Engineer: A glutamate flanked by arginines marks this mostly helical site on the ATP synthase epsilon chain from Mycoplasmatota. The binder is a nanobody, numbered sequentially rather than by an antibody scheme.

Target: MEKTVKLKIITVHGIFFEDDIVSINLRTKTGGEITLLPNHAPFVSNIDVCKMKVVLPANIKKLFYIGVGLLYVENNIIRIITDDILGADNIDIERARKEQELLLAELSKIQNVKERAVFEYRLRKVINRIEVYNNKNK

Starting nanobody: QVQLVESGGGLVQVGGSLRLSCVVSGSTIENTLIGWYRQAPGKRREMVADIYSPRTTVYAGSVKGRFTISRDNAKKTSYLQMNNVKPEDTGVYYCRLLTYGEYWGQGTQVTVSS

A model of the two together, with the target as the first chain:
């Protein structure tokens, strides 16, 4: 019997995802790319913009885009709190590619350092959404 | 993994020209932001030029009209053409790519001599 850990992803609209999983791969701001397995020691971290891969029992794989969020691991439960998450199948690729073009055009006009950082971060989010879409069947 | 390697730096006389190259591996450069920054001794790293989309470019005021940024998407390479160089152009030049994350090269030294 495969060992599992409970994954609970929570947004302002309630529970986005709740199921027993075999593993999850994501990127943290301080630790880079990590894979969490059942019975991992407790910790808390900030999630960096990334492609997030979830493996369920019977080797069922799900791919998500996640922007910013909090990651809590405790008592064989992985909790993710975020308002910026999409499953690969829910990404509107045409809108994402259009947004990328618009962000690139806007960046050419911005001189303020803080304003540029905001737009560059938005661009990074859009690129990650496109990457998740392009890799959904892998 | 994404890697950026700069080349083309060296010694150049005031008023001369130099061409820097940045080769990207592990990613395409189409529809990304790629650019050049520089750092002189004792100063903060500053933007020199950025290229967005095929032809949209932005330059620091201090280099406008003298430097030209370009890219070759097929070769995954960005170029910085430096013309009419001045002593204040001396520094380490870094390539930067903004795609899934933010990536930097290790830098190439440019020294302008009189």
């Amino acid at each position: 019997m495969e060992k599992t850990v409970k994954l609970k992803i929570i947004t302002v609209h309630g529970i986005f995802f709740e199921d027993d999983i075999v593993s999850i791969n994501l990127r943290t701001k301080t630790g880079g790319e990590i894979t969490l397995l059942p019975n991992h020691a407790p910790f808390v971290s900030n999630i960096d913009v990334c492609k997030m891969k979830v493996v369920l029992p019977a080797n069922i794989k799900k791919l998500f885009y996640i922007g910013v969020g909090l990651l809590y691991v405790e008592n064989n439960i992985i909790r993710i709190i975020t308002d910026d998450i999409l499953g690969a199948d829910n990404i509107d690729i045409e809108r994402a590619r259009k947004e990328q073009e618009l962000l690139l055009a806007e960046l050419s006009k911005i001189q303020n350092v803080k304003e540029r950082a905001v737009f560059e971060y938005r661009l990074r989010k859009v690129i990650n959404r496109i990457e998740v879409y392009n890799n959904k069947n892998k | 993994q994404v890697q950026l390697v700069e080349s083309g730096g060296g010694l150049v006389q005031v008023g001369g020209s130099l061409r820097l190259s940045c080769v990207v591996s592990g990613s395409t450069i189409e529809n990304t932001l790629i650019g050049w920054y520089r750092q002189a001794p004792g100063k903060r790293r500053e933007m020199v030029a950025d290229i967005y989309s095929p032809r949209t470019t932005v330059y620091a005021g201090s280099v406008k009209g003298r430097f030209t940024i370009s890219r070759d998407n097929a070769k995954k390479t960005s170029y910085l053409q430096m013309n009419n160089v001045k002593p204040e152009d001396t520094g380490v030049y870094y390539c930067r790519l903004l795609t899934y994350g933010e990536y930097w090269g290790q830098g190439t030294q440019v020294t302008v001599s009189s």

How does it sit?

Analyst: That glutamate, the target's Glu120, pairs with the binder's Arg96, while the target's Arg116 pairs with the binder's Asp50. All structures and outcomes here are predictions from modeled interfaces, not measurements.

Engineer: The binder's Asn31, in CDR1, hydrogen-bonds through its backbone to the target's Gln100. What does Asn31→Lys do?

Analyst: It comes out far ahead in the prediction and becomes the current lead. Lysine keeps that bond and also rests against Gln100. Its length probably helps, as may positive charge near the target's Glu101.

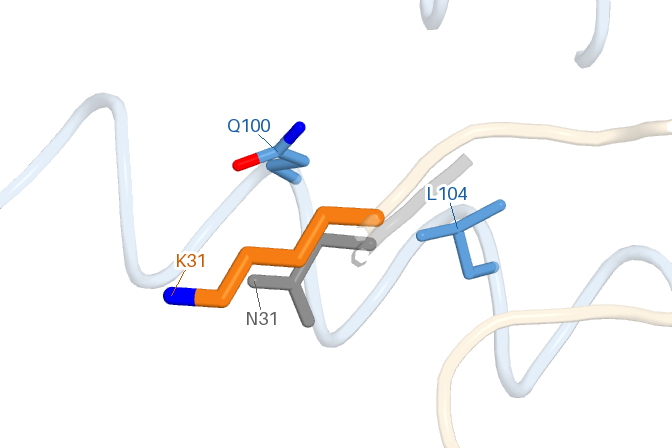
Asn31→Lys beside Gln100 and Leu104, with the old side chain gray, the new one orange and target residues blue. Each close-up shows one of several predicted models, with close polar atoms joined by dashes; the description keeps to bonds found in a majority of the models.

Engineer: In CDR3, Glu102 lies near the target's similarly charged Glu120. How does Glu102→Gln fare?

Analyst: It ranks lower. Glutamine only grazes the target's Glu120 and Arg124, and the binder's Tyr100 loses its packing on the target's Ile127. The glutamate may help position the loop despite the repulsion.

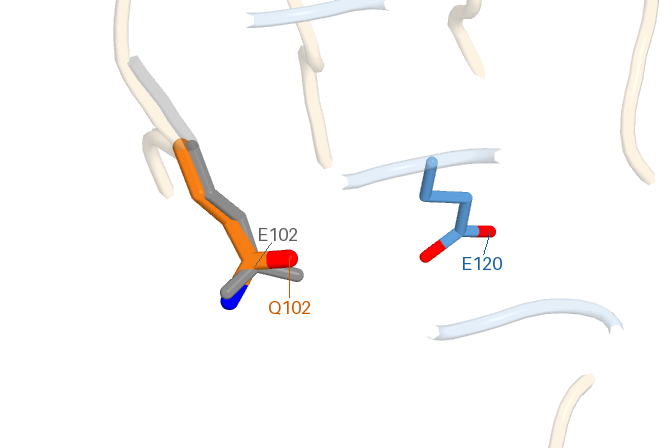
Glu102→Gln near the target's Glu120.

Engineer: Thr99, also in CDR3, brushes the target's Arg124 and Ile127. And Thr99→Ile?

Analyst: That mutant falls far behind. Isoleucine touches no more than threonine does, Tyr100 comes off Ile127, and the binder's Asp50 nears Glu120. Extra bulk probably displaces the loop.

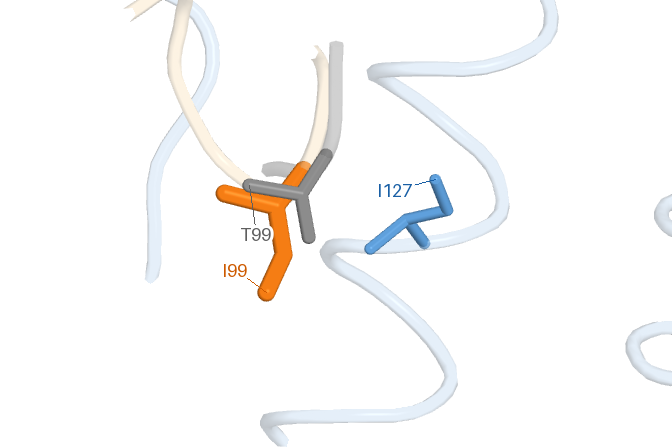
Thr99→Ile near the target's Ile127.

Engineer: What about Val58→Leu in CDR2, where valine rests on the target's Ser108?

Analyst: It ranks below the current lead. Leucine skims several target residues without settling on any, although the binder's Tyr52 gains a hydrogen bond to the target's Leu107 backbone. Valine's shorter shape seems to fit better.

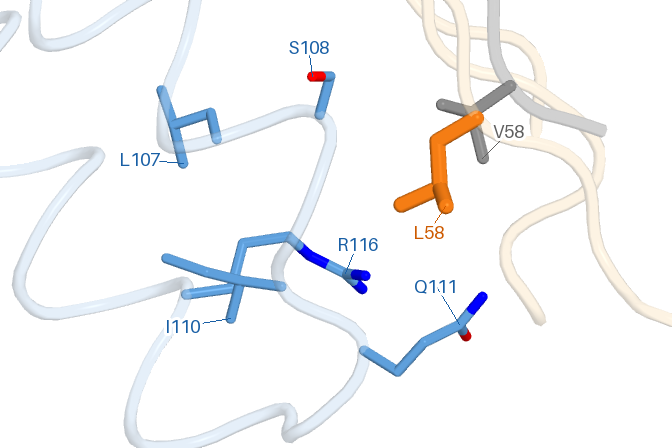
Val58→Leu among the target's Leu107, Ser108, Ile110, Gln111 and Arg116.

Engineer: CDR3's Gly101 has only faint contact with the target's Arg27 and Arg124. What happens with Gly101→Arg?

Analyst: The prediction puts it far behind. The new arginine presses against Arg27, and Tyr100 loses a backbone hydrogen bond to that residue. Crowding and charge repulsion are both plausible causes.

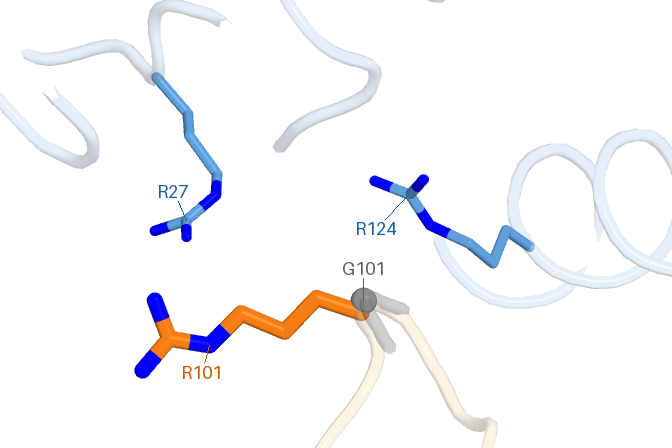
Gly101→Arg beside the target's Arg27 and Arg124.

Engineer: Tyr52 in CDR2 lies against the target's Leu107, Ser108 and Arg116, hydrogen-bonding to that arginine. How about Tyr52→Val?

Analyst: It comes out about level, so tyrosine stays. Valine retains only the Ser108 contact, and Tyr100 slips off Ile127. The contacts don't explain why those losses cost so little.

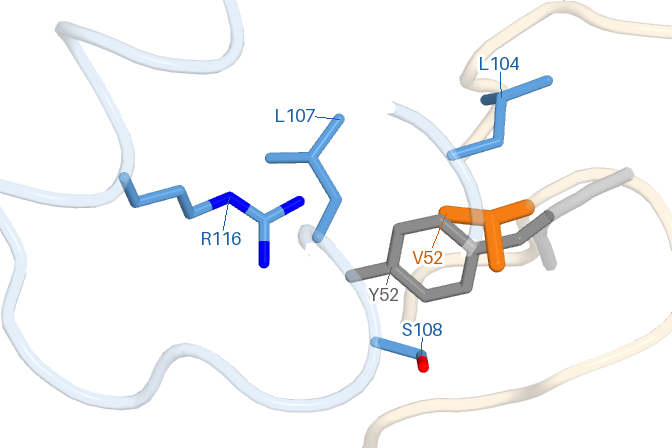
Tyr52→Val with the target's Leu104, Leu107, Ser108 and Arg116.

Engineer: Arg96 in CDR3 makes the salt bridge to the target's Glu120. Where does Arg96→Lys land?

Analyst: Much lower. The bridge survives, but the surroundings rearrange: Lys31 loses its bond to Gln100, Tyr52 trades Leu107 and Ser108 for the target's Leu104, and Asp50 approaches Glu120. Arginine's reach and broad charged tip may set the binder's position.

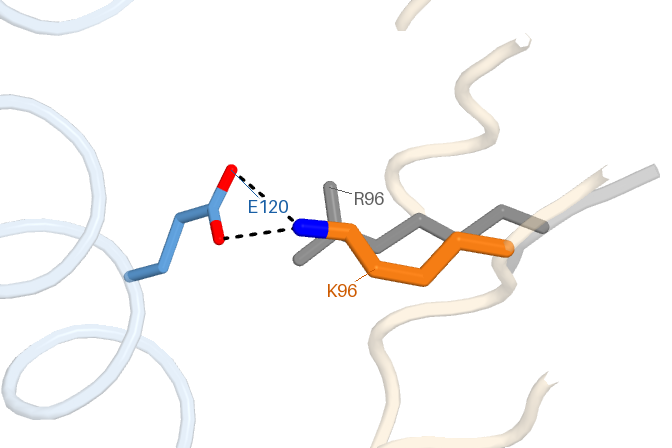
Arg96→Lys beside the target's Glu120.

Engineer: CDR3's Tyr100 sits against the target's Ile127 and Asn128, with backbone bonds to Arg27 and Asn128. And Tyr100→Ser?

Analyst: This one comes out ahead and becomes the current lead, keeping Lys31. Serine gives up Ile127 and Arg27, holds Asn128 and adds a hydrogen bond to the target's Glu131. This polar patch may suit a side chain that can bond locally.

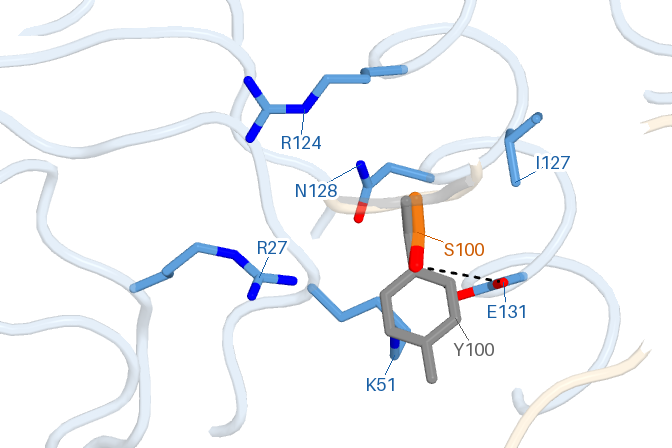
Tyr100→Ser with the target's Arg27, Ile127, Asn128 and Glu131.

Engineer: Take Gly101→Ser, where glycine is still only just touching the target's Arg27 and Arg124.

Analyst: It ranks lower, despite a new hydrogen bond to Arg27. Since arginine also falls behind here, the loop may need glycine's flexibility or lack of bulk.

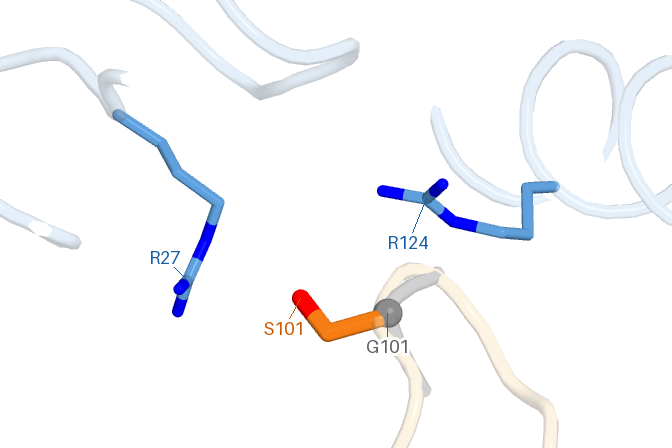
Gly101→Ser beside the target's Arg27 and Arg124.

Engineer: Leu98 in CDR3 nestles against the target's Glu120 and Arg124. What does Leu98→Phe give?

Analyst: A mutant far behind in the prediction. The ring also reaches the target's Leu123, but the binder shifts, breaking Lys31's bond to Gln100 and pulling Tyr52 off Leu107 and Ser108. The space seems to fit leucine closely.

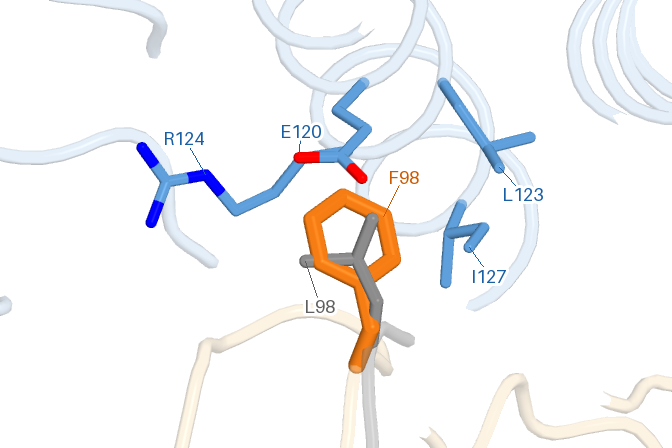
Leu98→Phe among the target's Glu120, Leu123, Arg124 and Ile127.

Engineer: And Leu98→Lys, against those same two charged residues?

Analyst: It also ranks far lower, with no reliable placement on the target. Leucine probably covers the hydrocarbon stems of those side chains, a job poorly suited to a charged residue.

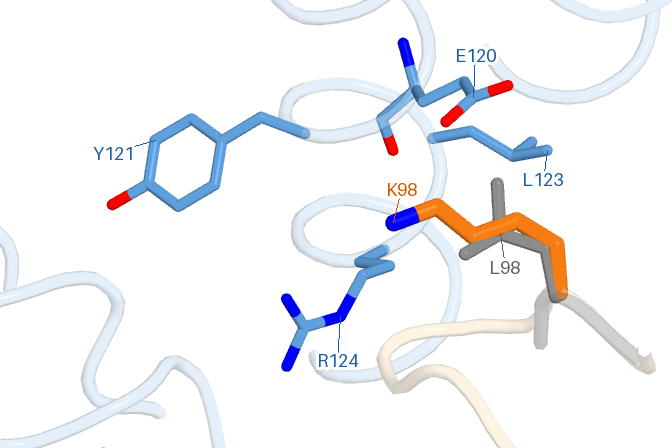
Leu98→Lys laid onto the earlier design's pose, near the target's Glu120, Tyr121, Leu123 and Arg124.

Engineer: Ser100 now bonds to the target's Asn128 and Glu131. What about Ser100→His?

Analyst: The ranking is essentially unchanged, and serine stays. Histidine keeps both bonds, leans on Glu131 and restores the backbone bond to Arg27. Polar character apparently matters more here than being small.

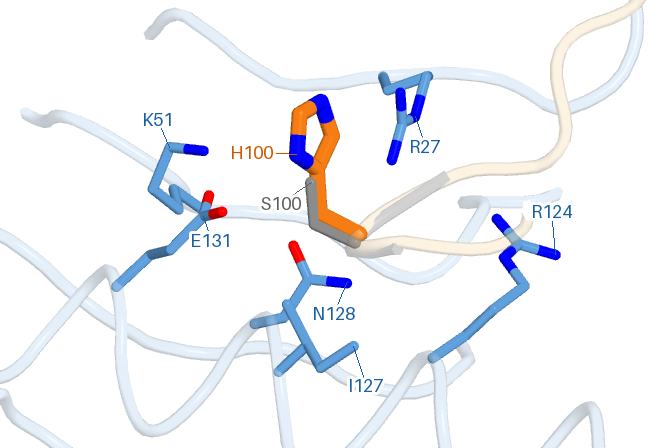
Ser100→His with the target's Arg27, Ile127, Asn128 and Glu131.

Engineer: Lys31 both bonds to and rests on the target's Gln100. How does Lys31→Asp compare?

Analyst: It drops far behind. Aspartate scarcely reaches Gln100, and the backbone bond is gone. A short acid near the target's Glu101 probably lacks both the reach and the charge this spot favors.

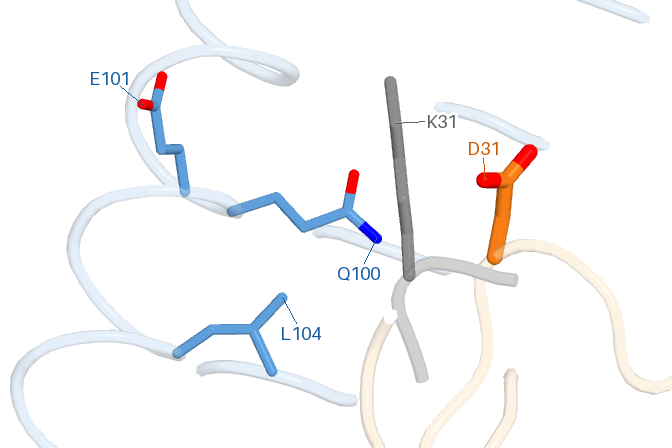
Lys31→Asp near the target's Gln100, Glu101 and Leu104.

Engineer: What does Arg96→Ile do at the salt bridge with the target's Glu120?

Analyst: It ranks far lower, and the prediction finds no convincing arrangement for the complex. Isoleucine cannot pair with glutamate. Together with the lysine result, this suggests that both charge and shape count.

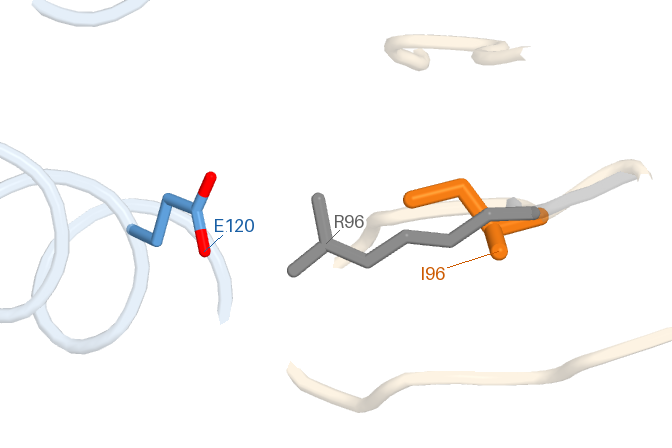
Arg96→Ile laid onto the earlier design's pose, beside the target's Glu120.

Engineer: Tyr52 rests on the target's Leu107 and Ser108 and bonds to Arg116. And Tyr52→Arg?

Analyst: Neither ahead nor behind, so the current lead stands. Arginine keeps the packing and bonds to the target's backbone at Leu107 and Ile110, but brings positive charge near Arg116. Those effects may cancel, though valine's tie suggests a simply tolerant position.

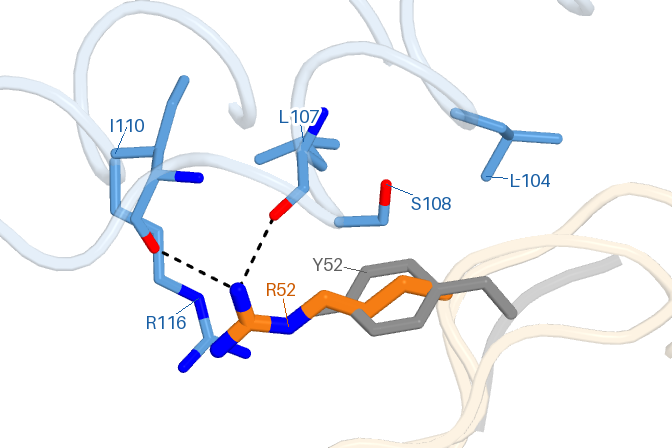
Tyr52→Arg among the target's Leu107, Ser108, Ile110 and Arg116.

Engineer: Thr99 lightly touches the target's Arg124, Ile127 and Glu131. How does Thr99→Ser do?

Analyst: It ranks higher and is carried forward in the current lead. Serine itself makes little contact, but Leu98 now packs against the target's Leu123, while Ser100 loses its Glu131 bond and Val58 leaves Ser108. Less bulk may let the loop settle, consistent with isoleucine's large setback.

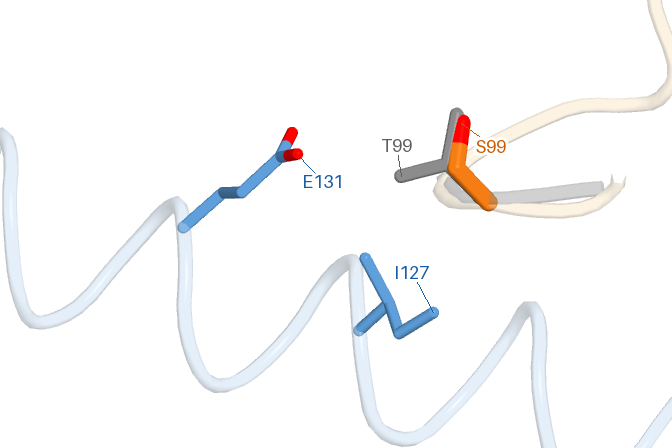
Thr99→Ser near the target's Ile127 and Glu131.

Engineer: Leu33 in CDR1 merely grazes the target's Leu104, Arg116 and Glu120. What about Leu33→Ser?

Analyst: It comes out far behind. Serine brushes only Leu104, and although Val58 regains Ser108, Lys31 loses a salt bridge that the current lead makes with the target's Glu101. Leucine may brace the neighboring binder residues.

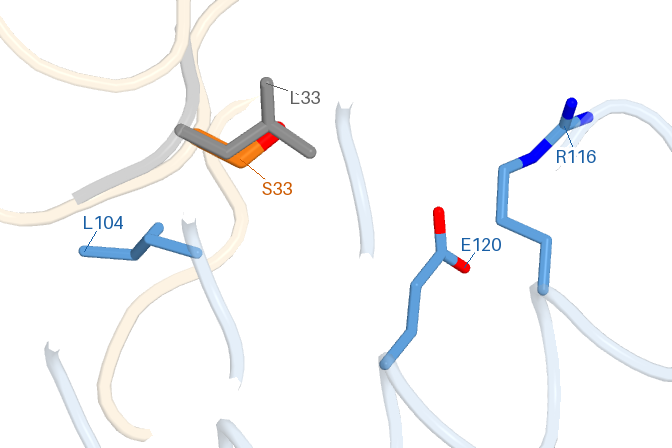
Leu33→Ser near the target's Leu104, Arg116 and Glu120.

Engineer: Which design is best overall?

Analyst: The one combining Asn31→Lys, Tyr100→Ser and Thr99→Ser. It ranks far above the start, with a confidently predicted interface.

Final nanobody: QVQLVESGGGLVQVGGSLRLSCVVSGSTIEKTLIGWYRQAPGKRREMVADIYSPRTTVYAGSVKGRFTISRDNAKKTSYLQMNNVKPEDTGVYYCRLLSSGEYWGQGTQVTVSS

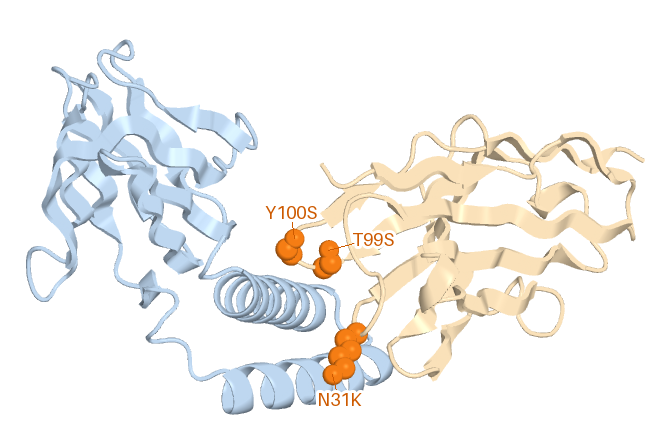
The whole final complex, with the target pale blue, the binder pale orange and side chains that differ from the start as orange spheres.

Engineer: So what does this target want from a binder?

Analyst: The predictions favor Arg96 paired with the target's Glu120, Leu98 against the target's Glu120, Leu123 and Arg124, and a long, positive Lys31 at the target's Gln100 and Glu101. Asp50 pairs with the target's Arg116, though no swap tests it.

In CDR3, they favor a small residue at 99, glycine at 101, and serine or histidine at 100, whose backbone bonds to the target's Asn128. The binder's Leu33, Val58 and Glu102 are worth keeping despite modest contacts, while position 52 accepts quite different side chains.

They disfavor replacing Arg96 even with lysine, a ring or positive charge at 98, added bulk at 99 or 101, and an acid at 31.